Edits to a nanobody directed at a MazG-like nucleotide pyrophosphohydrolase

The binder covers a largely helical surface of the target, a MazG-like nucleotide pyrophosphohydrolase from Caudoviricetes. This surface joins the start of the chain to helical stretches near its end and mixes hydrophobic side chains with charged ones. The binder is a nanobody of 115 residues, numbered sequentially along the chain rather than by an antibody scheme. All structures are computed, and every gain, loss or lack of change in binding is a prediction, not a measurement.

Target sequence: MNTNEHLLLDIENTANTLRNYLEEAERNAKRTLEAMSAGKYINTTGFGALGHQLPFDLAVTTERLAGLVKMAQLAGLTEEQIQTAYENGAIGMSARFERDRRAAEEA

Starting nanobody: QVQLVESGGGLVQAGGSLRLSCAASGFIFILYNMYWYRQAPGKEREWVAAISSFGSSTEYADSVKGRFTISRDNAKNTVYLQMNSLKPEDTAVYYCYVYIFQSYWGQGTQVTVSA

The two are predicted to dock like this:
Amino acid sequence: MNTNEHLLLDIENTANTLRNYLEEAERNAKRTLEAMSAGKYINTTGFGALGHQLPFDLAVTTERLAGLVKMAQLAGLTEEQIQTAYENGAIGMSARFERDRRAAEEA
Amino acid sequence: QVQLVESGGGLVQAGGSLRLSCAASGFIFILYNMYWYRQAPGKEREWVAAISSFGSSTEYADSVKGRFTISRDNAKNTVYLQMNSLKPEDTAVYYCYVYIFQSYWGQGTQVTVSA
Repeated sequence: MNTNEHLLLDIENTANTLRNYLEEAERNAKRTLEAMSAGKYINTTGFGALGHQLPFDLAVTTERLAGLVKMAQLAGLTEEQIQTAYENGAIGMSARFERDRRAAEEA
Repeated sequence: QVQLVESGGGLVQAGGSLRLSCAASGFIFILYNMYWYRQAPGKEREWVAAISSFGSSTEYADSVKGRFTISRDNAKNTVYLQMNSLKPEDTAVYYCYVYIFQSYWGQGTQVTVSA
């Protein structure tokens, strides 16, 4: 795998990591709202990385992604190629397959 | 220019095996999901199998699960369809497909499975 292909793979993986952190944040917010609606005490014991670490993880992952995009731009990769790598990581695999199948069947 | 060239089709008896290839060029192959479709006489084109960019995940139509295997060789810019336990209903023209802002299809390769 050449240097440009490694950059594109790193963008995809970093975008997927960012998506996973955002989904974890959403799940914890939903659990909190459900407990409040039921009148229950909010238990944060299971919030692990989300309790104290998640804002840091989000910031570091976002900074890494920005750096990879900049490196890809300087390496001469097109905006289309960079955006495709990002979307591959940021959009769930089933949704990507369904989008492409829909396009194929509508053609 | 995006090009997809299928090969490996032919005539085979039921229960036999066949391996299709699709040589891809004109785009950065590892960025894109690759697909196999087929079209039997008098039927609409139907999806058969999908493989993700970089090859980490695969999906199959129910009618071919356990019999067909999609794979890719990113060094050769080639996607494969290994077809085992072939049945007469697998008779079709098989197409390689990619979506890059628009649909791109290969010319297809004929697979004929005799009883």

At the outset, the binder's CDR1 reaches from target Glu5 and Leu8 to target Phe97 and Asp100. CDR2 meets the target's N-terminus and its Met93 and Phe97, while CDR3 and nearby framework residues lie mainly around target Asp100 to Ala104. Each variant is made from, and compared with, the best design so far, called the baseline. Edited residues always belong to the binder.

(1) Arginine in place of Tyr35 (CDR1), glycine in place of Ser56 (CDR2) and leucine in place of Phe101 (CDR3) give a variant that is predicted to bind far worse than the starting design, which remains the baseline. Tyr35 lies against target Phe97, Asp100 and Arg101 and hydrogen-bonds to Asp100, whereas Ser56 only grazes target Met93 and Phe101 rests on target Glu80. No reliable pose emerges for the variant, so its contacts are unknown. Losing the well-connected tyrosine is a plausible cause, though that edit is not tested alone.

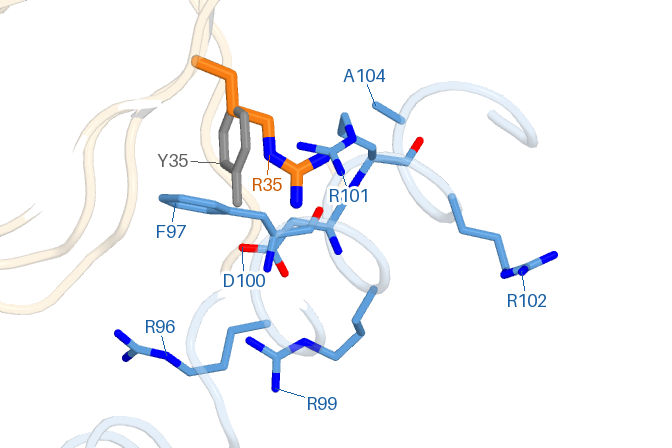
Arginine in place of Tyr35, overlaid on the earlier pose near target Phe97, Asp100 and Arg101, with the old side chain gray, the new one orange and target residues blue. The close-ups each come from a single predicted structure, whose polar contacts are dashed; the discussion ignores those that don't recur across predictions.

(2) Aspartate in place of Asn33 (CDR1) is expected to enhance affinity, and this variant becomes the baseline. The asparagine sits against target Phe97 and hydrogen-bonds to target Asp100. The similarly sized aspartate keeps the Phe97 contact and trades the hydrogen bond for a salt bridge with target Arg96. It also brings a negative charge close to Asp100, but the new ion pair apparently outweighs that repulsion.

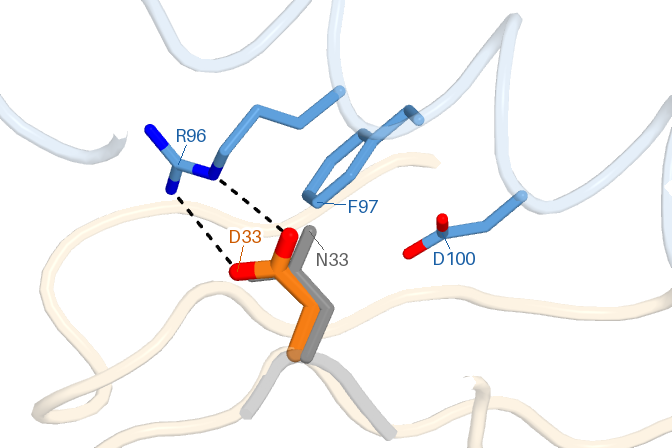
Aspartate in place of Asn33, with target Arg96, Phe97 and Asp100.

(3) With glycine in place of Ser56 (CDR2) and serine in place of Phe101 (CDR3), the variant scores above the baseline, and both edits are carried forward. Neither position holds a steady contact with the target in the Asp33 design or in this variant, so contacts do not explain the gain. A change in loop conformation is possible, and neither edit can be credited separately.

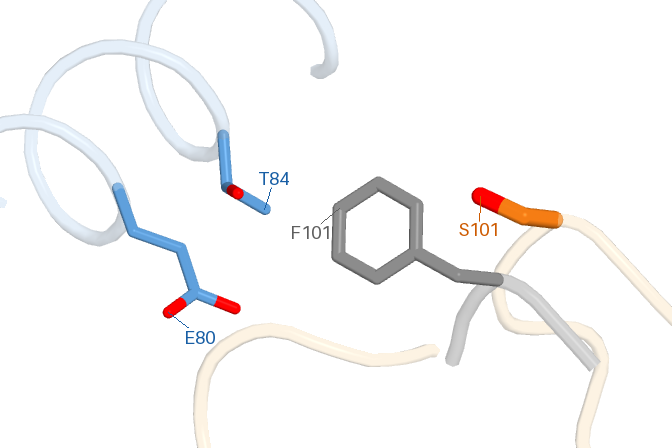
Serine in place of Phe101, with target Glu80 and Thr84.

(4) Phenylalanine in place of Ile30 (CDR1), together with threonine in place of Ser103 (CDR3), is expected to reduce affinity, and neither is kept. Ile30 contacts target Met1 and Glu5, while the larger ring keeps Met1 and exchanges Glu5 for Leu9. Binder Ser103 hydrogen-bonds to the backbone of target Ala103, which the threonine merely leans against. The lost hydrogen bond or the altered fit at the target's N-terminus could each be responsible.

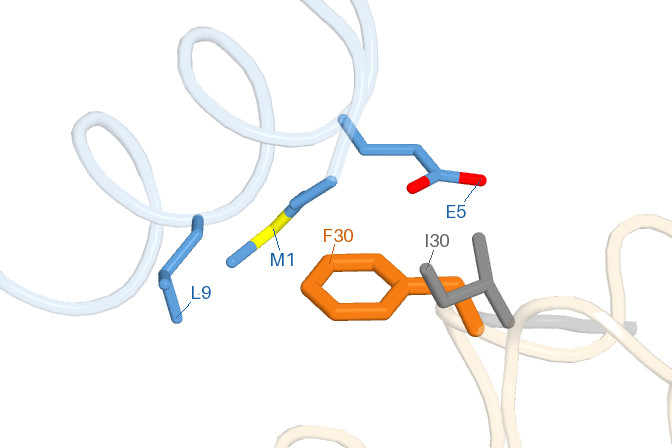
Phenylalanine in place of Ile30, with target Met1, Glu5 and Leu9.

(5) This variant has tyrosine in place of Ile28 (CDR1), glycine in place of Ser57 and aspartate in place of Glu59 (both CDR2). It is predicted to bind better and becomes the baseline. Where Ile28 contacts only target Gln81, the tyrosine also reaches target Leu8. Gly57 gives up the serine's packing on target Met93 and just brushes Met93 and Phe97. Asp59, though shorter than glutamate, retains the contact with target Phe97 and the salt bridge with target Arg101. Elsewhere, binder Leu31 gains target Ala85, and binder Tyr99 loses target Arg99. Wider nonpolar contact by CDR1 may underlie the improvement, but the edits act together.

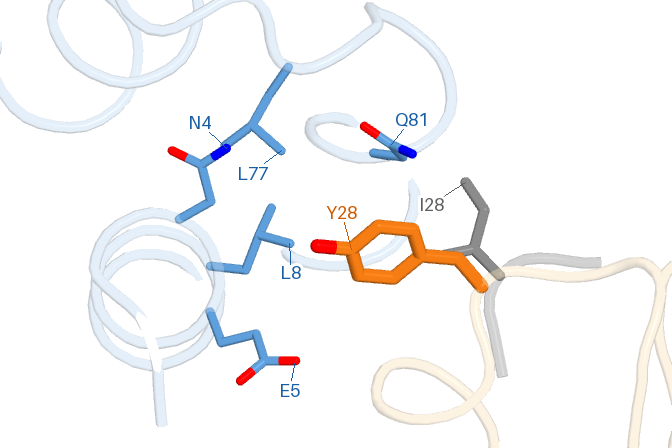
Tyrosine in place of Ile28, with target residues including Leu8, Leu77 and Gln81.

(6) Methionine in place of Ile30, serine in place of Asp33 (both CDR1) and tyrosine in place of Ile51 (CDR2) score far below the baseline and are discarded. The methionine preserves the contacts with target Met1 and Glu5, and position 51 stays at the fringe of target Phe97. The clearest change is at position 33, where the small, neutral serine loses the salt bridge and scarcely reaches target Arg96, Phe97 or Asp100. Binder Phe54 also leaves target Glu12. A new hydrogen bond from binder Ser52 to target Arg96, and a contact between binder Tyr28 and target Glu5, evidently do not compensate.

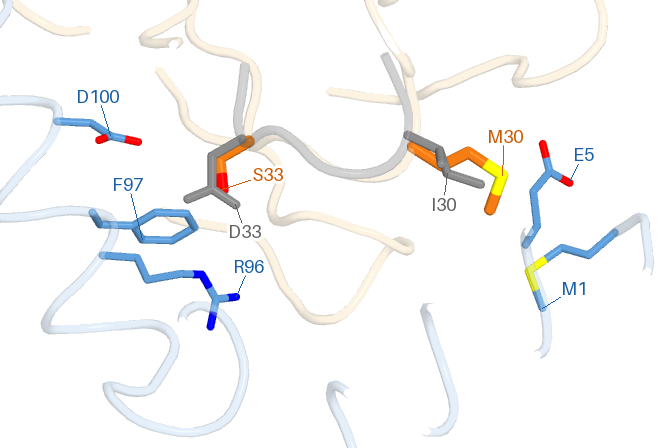
Serine in place of Asp33 and methionine in place of Ile30, with target Met1, Glu5, Arg96, Phe97 and Asp100.

(7) A large drop in affinity is predicted for histidine in place of Ile30, aspartate in place of Tyr35 (both CDR1) and arginine in place of Ser52 (CDR2), so the baseline stands. The original residues contact target Met1 and Glu5, Phe97 and Asp100, and Met93 and Phe97, respectively. The variant cannot be placed on the target with confidence. Judging from the baseline, Asp35 would face the like charge of target Asp100, and a long, charged arginine might fit poorly where a serine meets hydrophobic side chains.

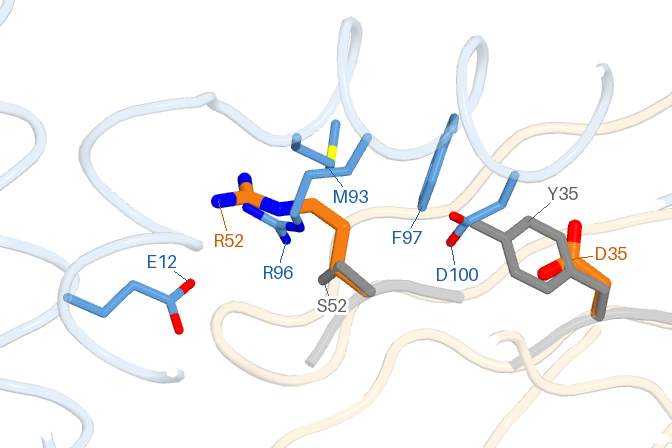
Arginine in place of Ser52 and aspartate in place of Tyr35, overlaid on the earlier pose near target Met93, Arg96, Phe97 and Asp100.

(8) With tryptophan in place of both Ala50 and Phe54 (CDR2) and isoleucine in place of Tyr97 (CDR3), the nanobody is predicted to bind much worse, and the edits are dropped. In the baseline, Ala50 abuts target Phe97, and Phe54 nestles among target Met1, Leu8, Leu9 and Glu12. Binder Tyr97 lies on target Asp100 and Ala104 and hydrogen-bonds to their backbone. The variant has no dependable pose. The tryptophans may be too bulky, and isoleucine has no hydroxyl with which to hydrogen-bond.

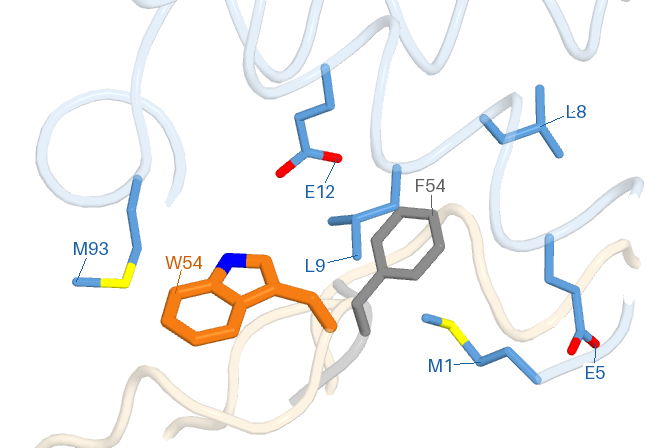
Tryptophan in place of Phe54, overlaid on the earlier pose near target Met1, Leu8, Leu9 and Glu12.

(9) Lysine in place of Tyr35 (CDR1) with methionine in place of Ile51 (CDR2) scores far below the baseline and is not adopted. The binding mode is too uncertain to assign new contacts. Since Ile51 hardly meets target Phe97, suspicion falls on the loss of Tyr35. Lysine could in principle pair with target Asp100, but it offers no ring to set against Phe97.

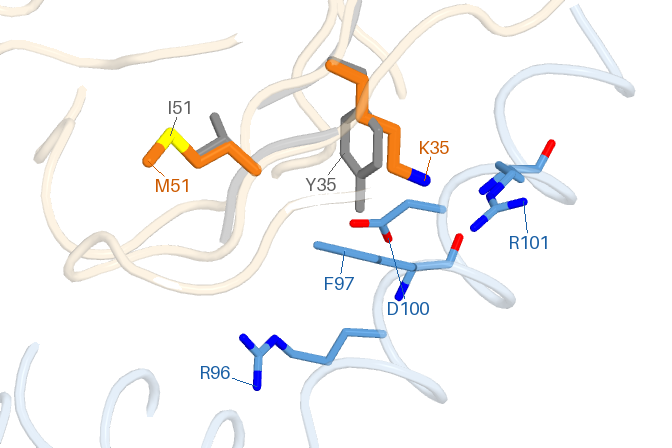
Lysine in place of Tyr35 and methionine in place of Ile51, overlaid on the earlier pose near target Arg96, Phe97, Asp100 and Arg101.

(10) Phenylalanine in place of Tyr35 (CDR1) and glutamine in place of Phe54 (CDR2) are expected to reduce affinity greatly, leaving the baseline unchanged. Phe35 still lies on target Phe97 and Asp100 and adds Arg101, but without the hydroxyl it loses the hydrogen bond to Asp100. The polar Gln54 makes no lasting contact, abandoning target Met1, Leu8, Leu9 and Glu12. Binder Ile30 also loses target Met1, Leu31 loses target Thr84, and Ser53 loses its hydrogen bond to target Glu12. This suggests that the N-terminal side of the interface loosens, although the missing hydroxyl may contribute too.

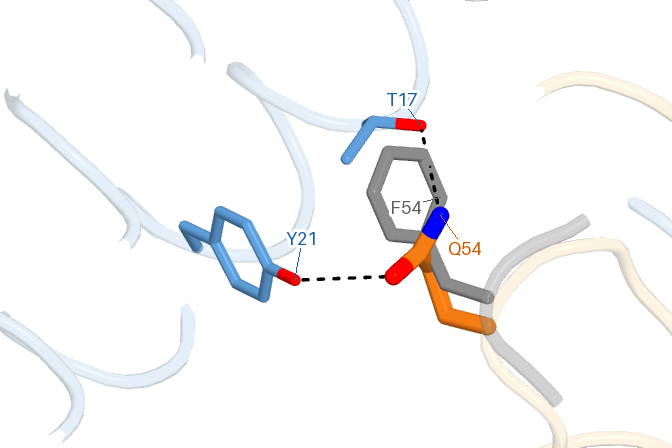
Glutamine in place of Phe54, with the old binder overlaid on the new pose and target Thr17 and Tyr21 drawn.

(11) The variant with valine in place of Leu31 (CDR1), arginine in place of Ser53 (CDR2) and tryptophan in place of Tyr99 (CDR3) is predicted to bind far worse and is set aside. Leu31 spans target Leu8, Gln81, Thr84 and Ala85, and its backbone hydrogen-bonds to target Asn88. The shorter valine sustains none of this. Ser53 hydrogen-bonds to target Glu12 and Arg96, whereas Arg53 forms a salt bridge with Glu12 and bonds to the Asn88 backbone but sits near the like-charged Arg96. Trp99 keeps the tyrosine's contacts with target Asp100 and Ala103. Binder Phe54 slips from target Leu8 and Glu12, and binder Tyr97 loses its bond to the target Asp100 backbone. The new salt bridge seems insufficient to offset these losses.

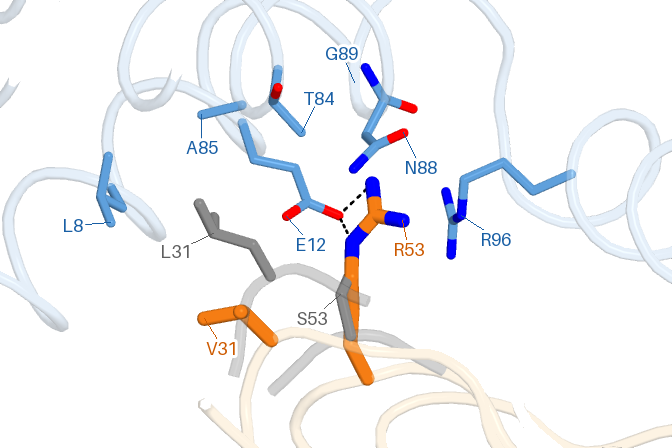
Arginine in place of Ser53 and valine in place of Leu31, with target Leu8, Glu12, Thr84, Ala85, Asn88 and Arg96.

(12) Asparagine in place of Tyr28 (CDR1), isoleucine in place of Ser52 and histidine in place of Ser53 (both CDR2) together score far below the baseline, and none is retained. Asn28 loses target Leu8 and only skims Gln81. Ile52 meets target Met93 and Phe97, as the serine does. His53 keeps the hydrogen bond to target Glu12 and touches Asn88, but no longer bonds to Arg96. Binder Ile30 and Phe54 also part from target Met1 and Leu8, respectively, so thinner hydrophobic packing is a likely contributor.

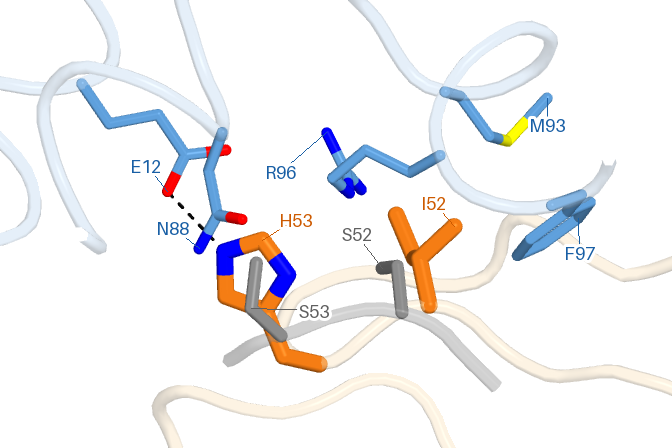
Histidine in place of Ser53 and isoleucine in place of Ser52, with target Glu12, Asn88, Met93, Arg96 and Phe97.

(13) Tyrosine in place of Asp33 (CDR1) is predicted to bind worse, so the aspartate stays. The ring lies against target Met93, Arg96 and Phe97 and removes the charge repulsion with Asp100, but it cannot form the salt bridge with Arg96. Binder Ser53 also exchanges its hydrogen bond to target Arg96 for one to Asn88, and binder Ser52 loses target Phe97. This single edit suggests that added packing here is worth less than the polar contacts to Arg96.

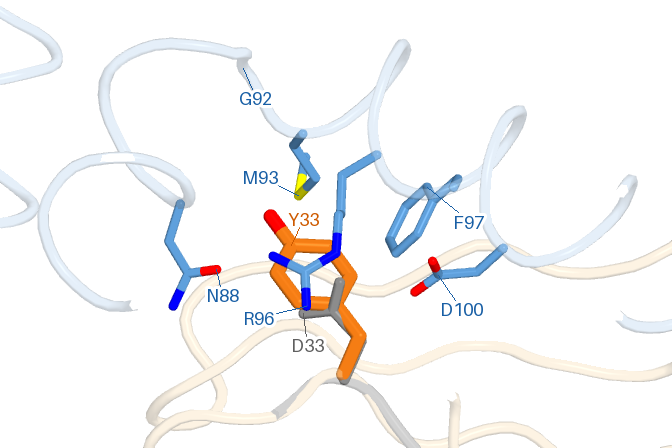
Tyrosine in place of Asp33, with target residues including Met93, Arg96, Phe97 and Asp100.

(14) With asparagine in place of Gly57 and glutamate in place of Asp59 (both CDR2), predicted binding is essentially unchanged, and the baseline is retained. Asn57 makes firmer contact with target Met93 than the glycine does. Glu59 stays on target Phe97 but lacks the salt bridge with target Arg101 in this model, while binder Tyr99 regains target Arg99. Either these changes cancel or this edge of the interface is tolerant.

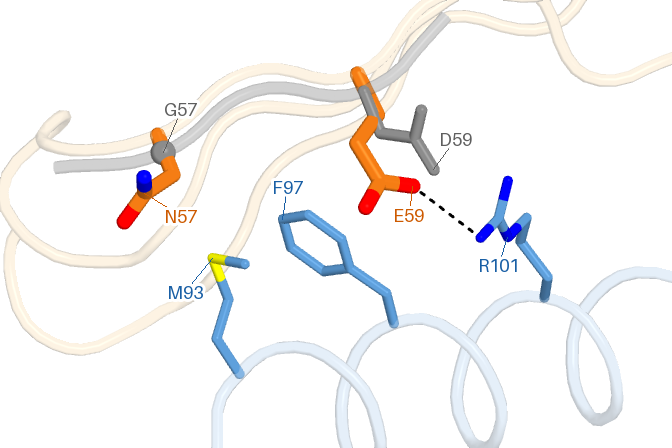
Glutamate in place of Asp59 and asparagine in place of Gly57, with target Met93, Phe97 and Arg101.

(15) Glycine in place of Leu31 (CDR1), threonine in place of Ser52 (CDR2) and tryptophan in place of Tyr99 (CDR3) are expected to reduce affinity sharply and are not carried forward. Gly31 preserves the backbone hydrogen bond to target Asn88 but has no side chain to cover Leu8, Gln81, Thr84 and Ala85. Thr52 keeps target Met93 and Phe97, and Trp99 adds target Arg99 to its contacts. Binder Ser53 loses its bond to target Arg96, and Phe54 shifts from target Glu12 to Glu5. The missing leucine is the likeliest cause, although Trp99 accompanies both edits at position 31 and cannot be excluded.

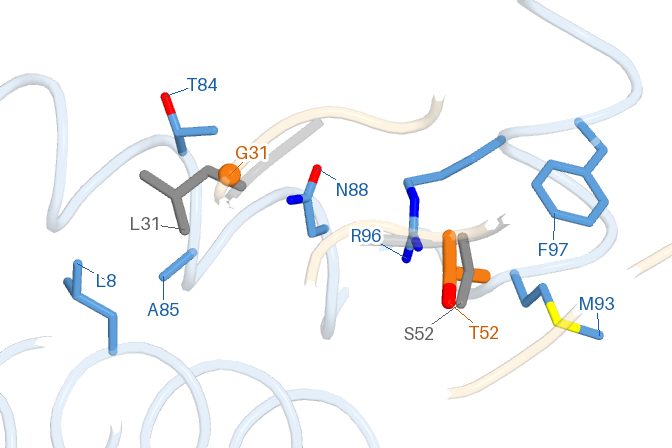
Glycine in place of Leu31 and threonine in place of Ser52, with target Leu8, Thr84, Ala85, Asn88, Met93 and Phe97.

(16) Arginine in place of Asp33 (CDR1) scores far below the baseline, which again stands. Reversing the charge creates a salt bridge with target Asp100 and a hydrogen bond to target Asn88, and the Phe97 contact persists. However, target Arg96 now faces a like charge instead of an ionic partner, and it loses its hydrogen bond from binder Ser53. Of the opposite charges flanking position 33, Arg96 appears to be the one to complement.

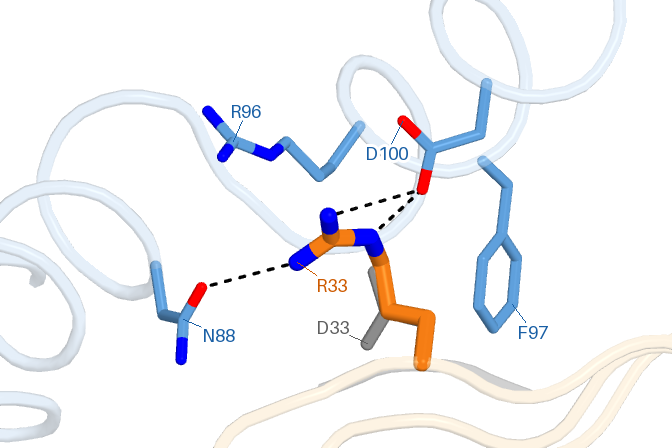
Arginine in place of Asp33, with target Asn88, Arg96, Phe97 and Asp100.

The best design overall is variant 5, which differs from the start by Tyr28, Asp33, Gly56, Gly57, Asp59 and Ser101. It is predicted to bind far better than the starting nanobody, and its interface is modelled with confidence.

Final nanobody: QVQLVESGGGLVQAGGSLRLSCAASGFYFILYDMYWYRQAPGKEREWVAAISSFGGGTDYADSVKGRFTISRDNAKNTVYLQMNSLKPEDTAVYYCYVYISQSYWGQGTQVTVSA

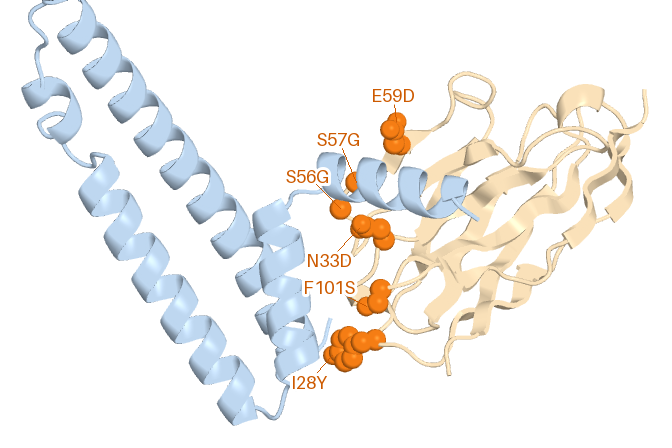
The whole final complex, with the target pale blue, the binder pale orange and the side chains that differ from the start as orange spheres.

Against this target, the predictions favor a binder that combines hydrophobic cover with well-placed polar groups. The firmest preference, supported by single edits, is for a short acidic side chain at binder position 33, paired with target Arg96. Asparagine and tyrosine do less well there, and arginine much less well.

The other preferences are inferred from combined edits. Around the target's Met1, Leu8, Leu9 and Gln81 to Ala85, the predictions favor substantial nonpolar or aromatic side chains, as in binder Tyr28, Ile30, Leu31 and Phe54. Binder Tyr35 supplies both a ring for target Phe97 and a hydroxyl for target Asp100, and every variant lacking it scores far lower. Small residues appear to suit binder positions 50, 52 and 53, with Ser53 bridging target Glu12 and Arg96. Binder Tyr97 adds hydrogen bonds to the target backbone, while positions 57 and 59 seem more forgiving. The predictions argue against shortening Leu31, making position 54 polar, charging position 35, crowding CDR2 with bulky side chains or placing a positive charge beside target Arg96.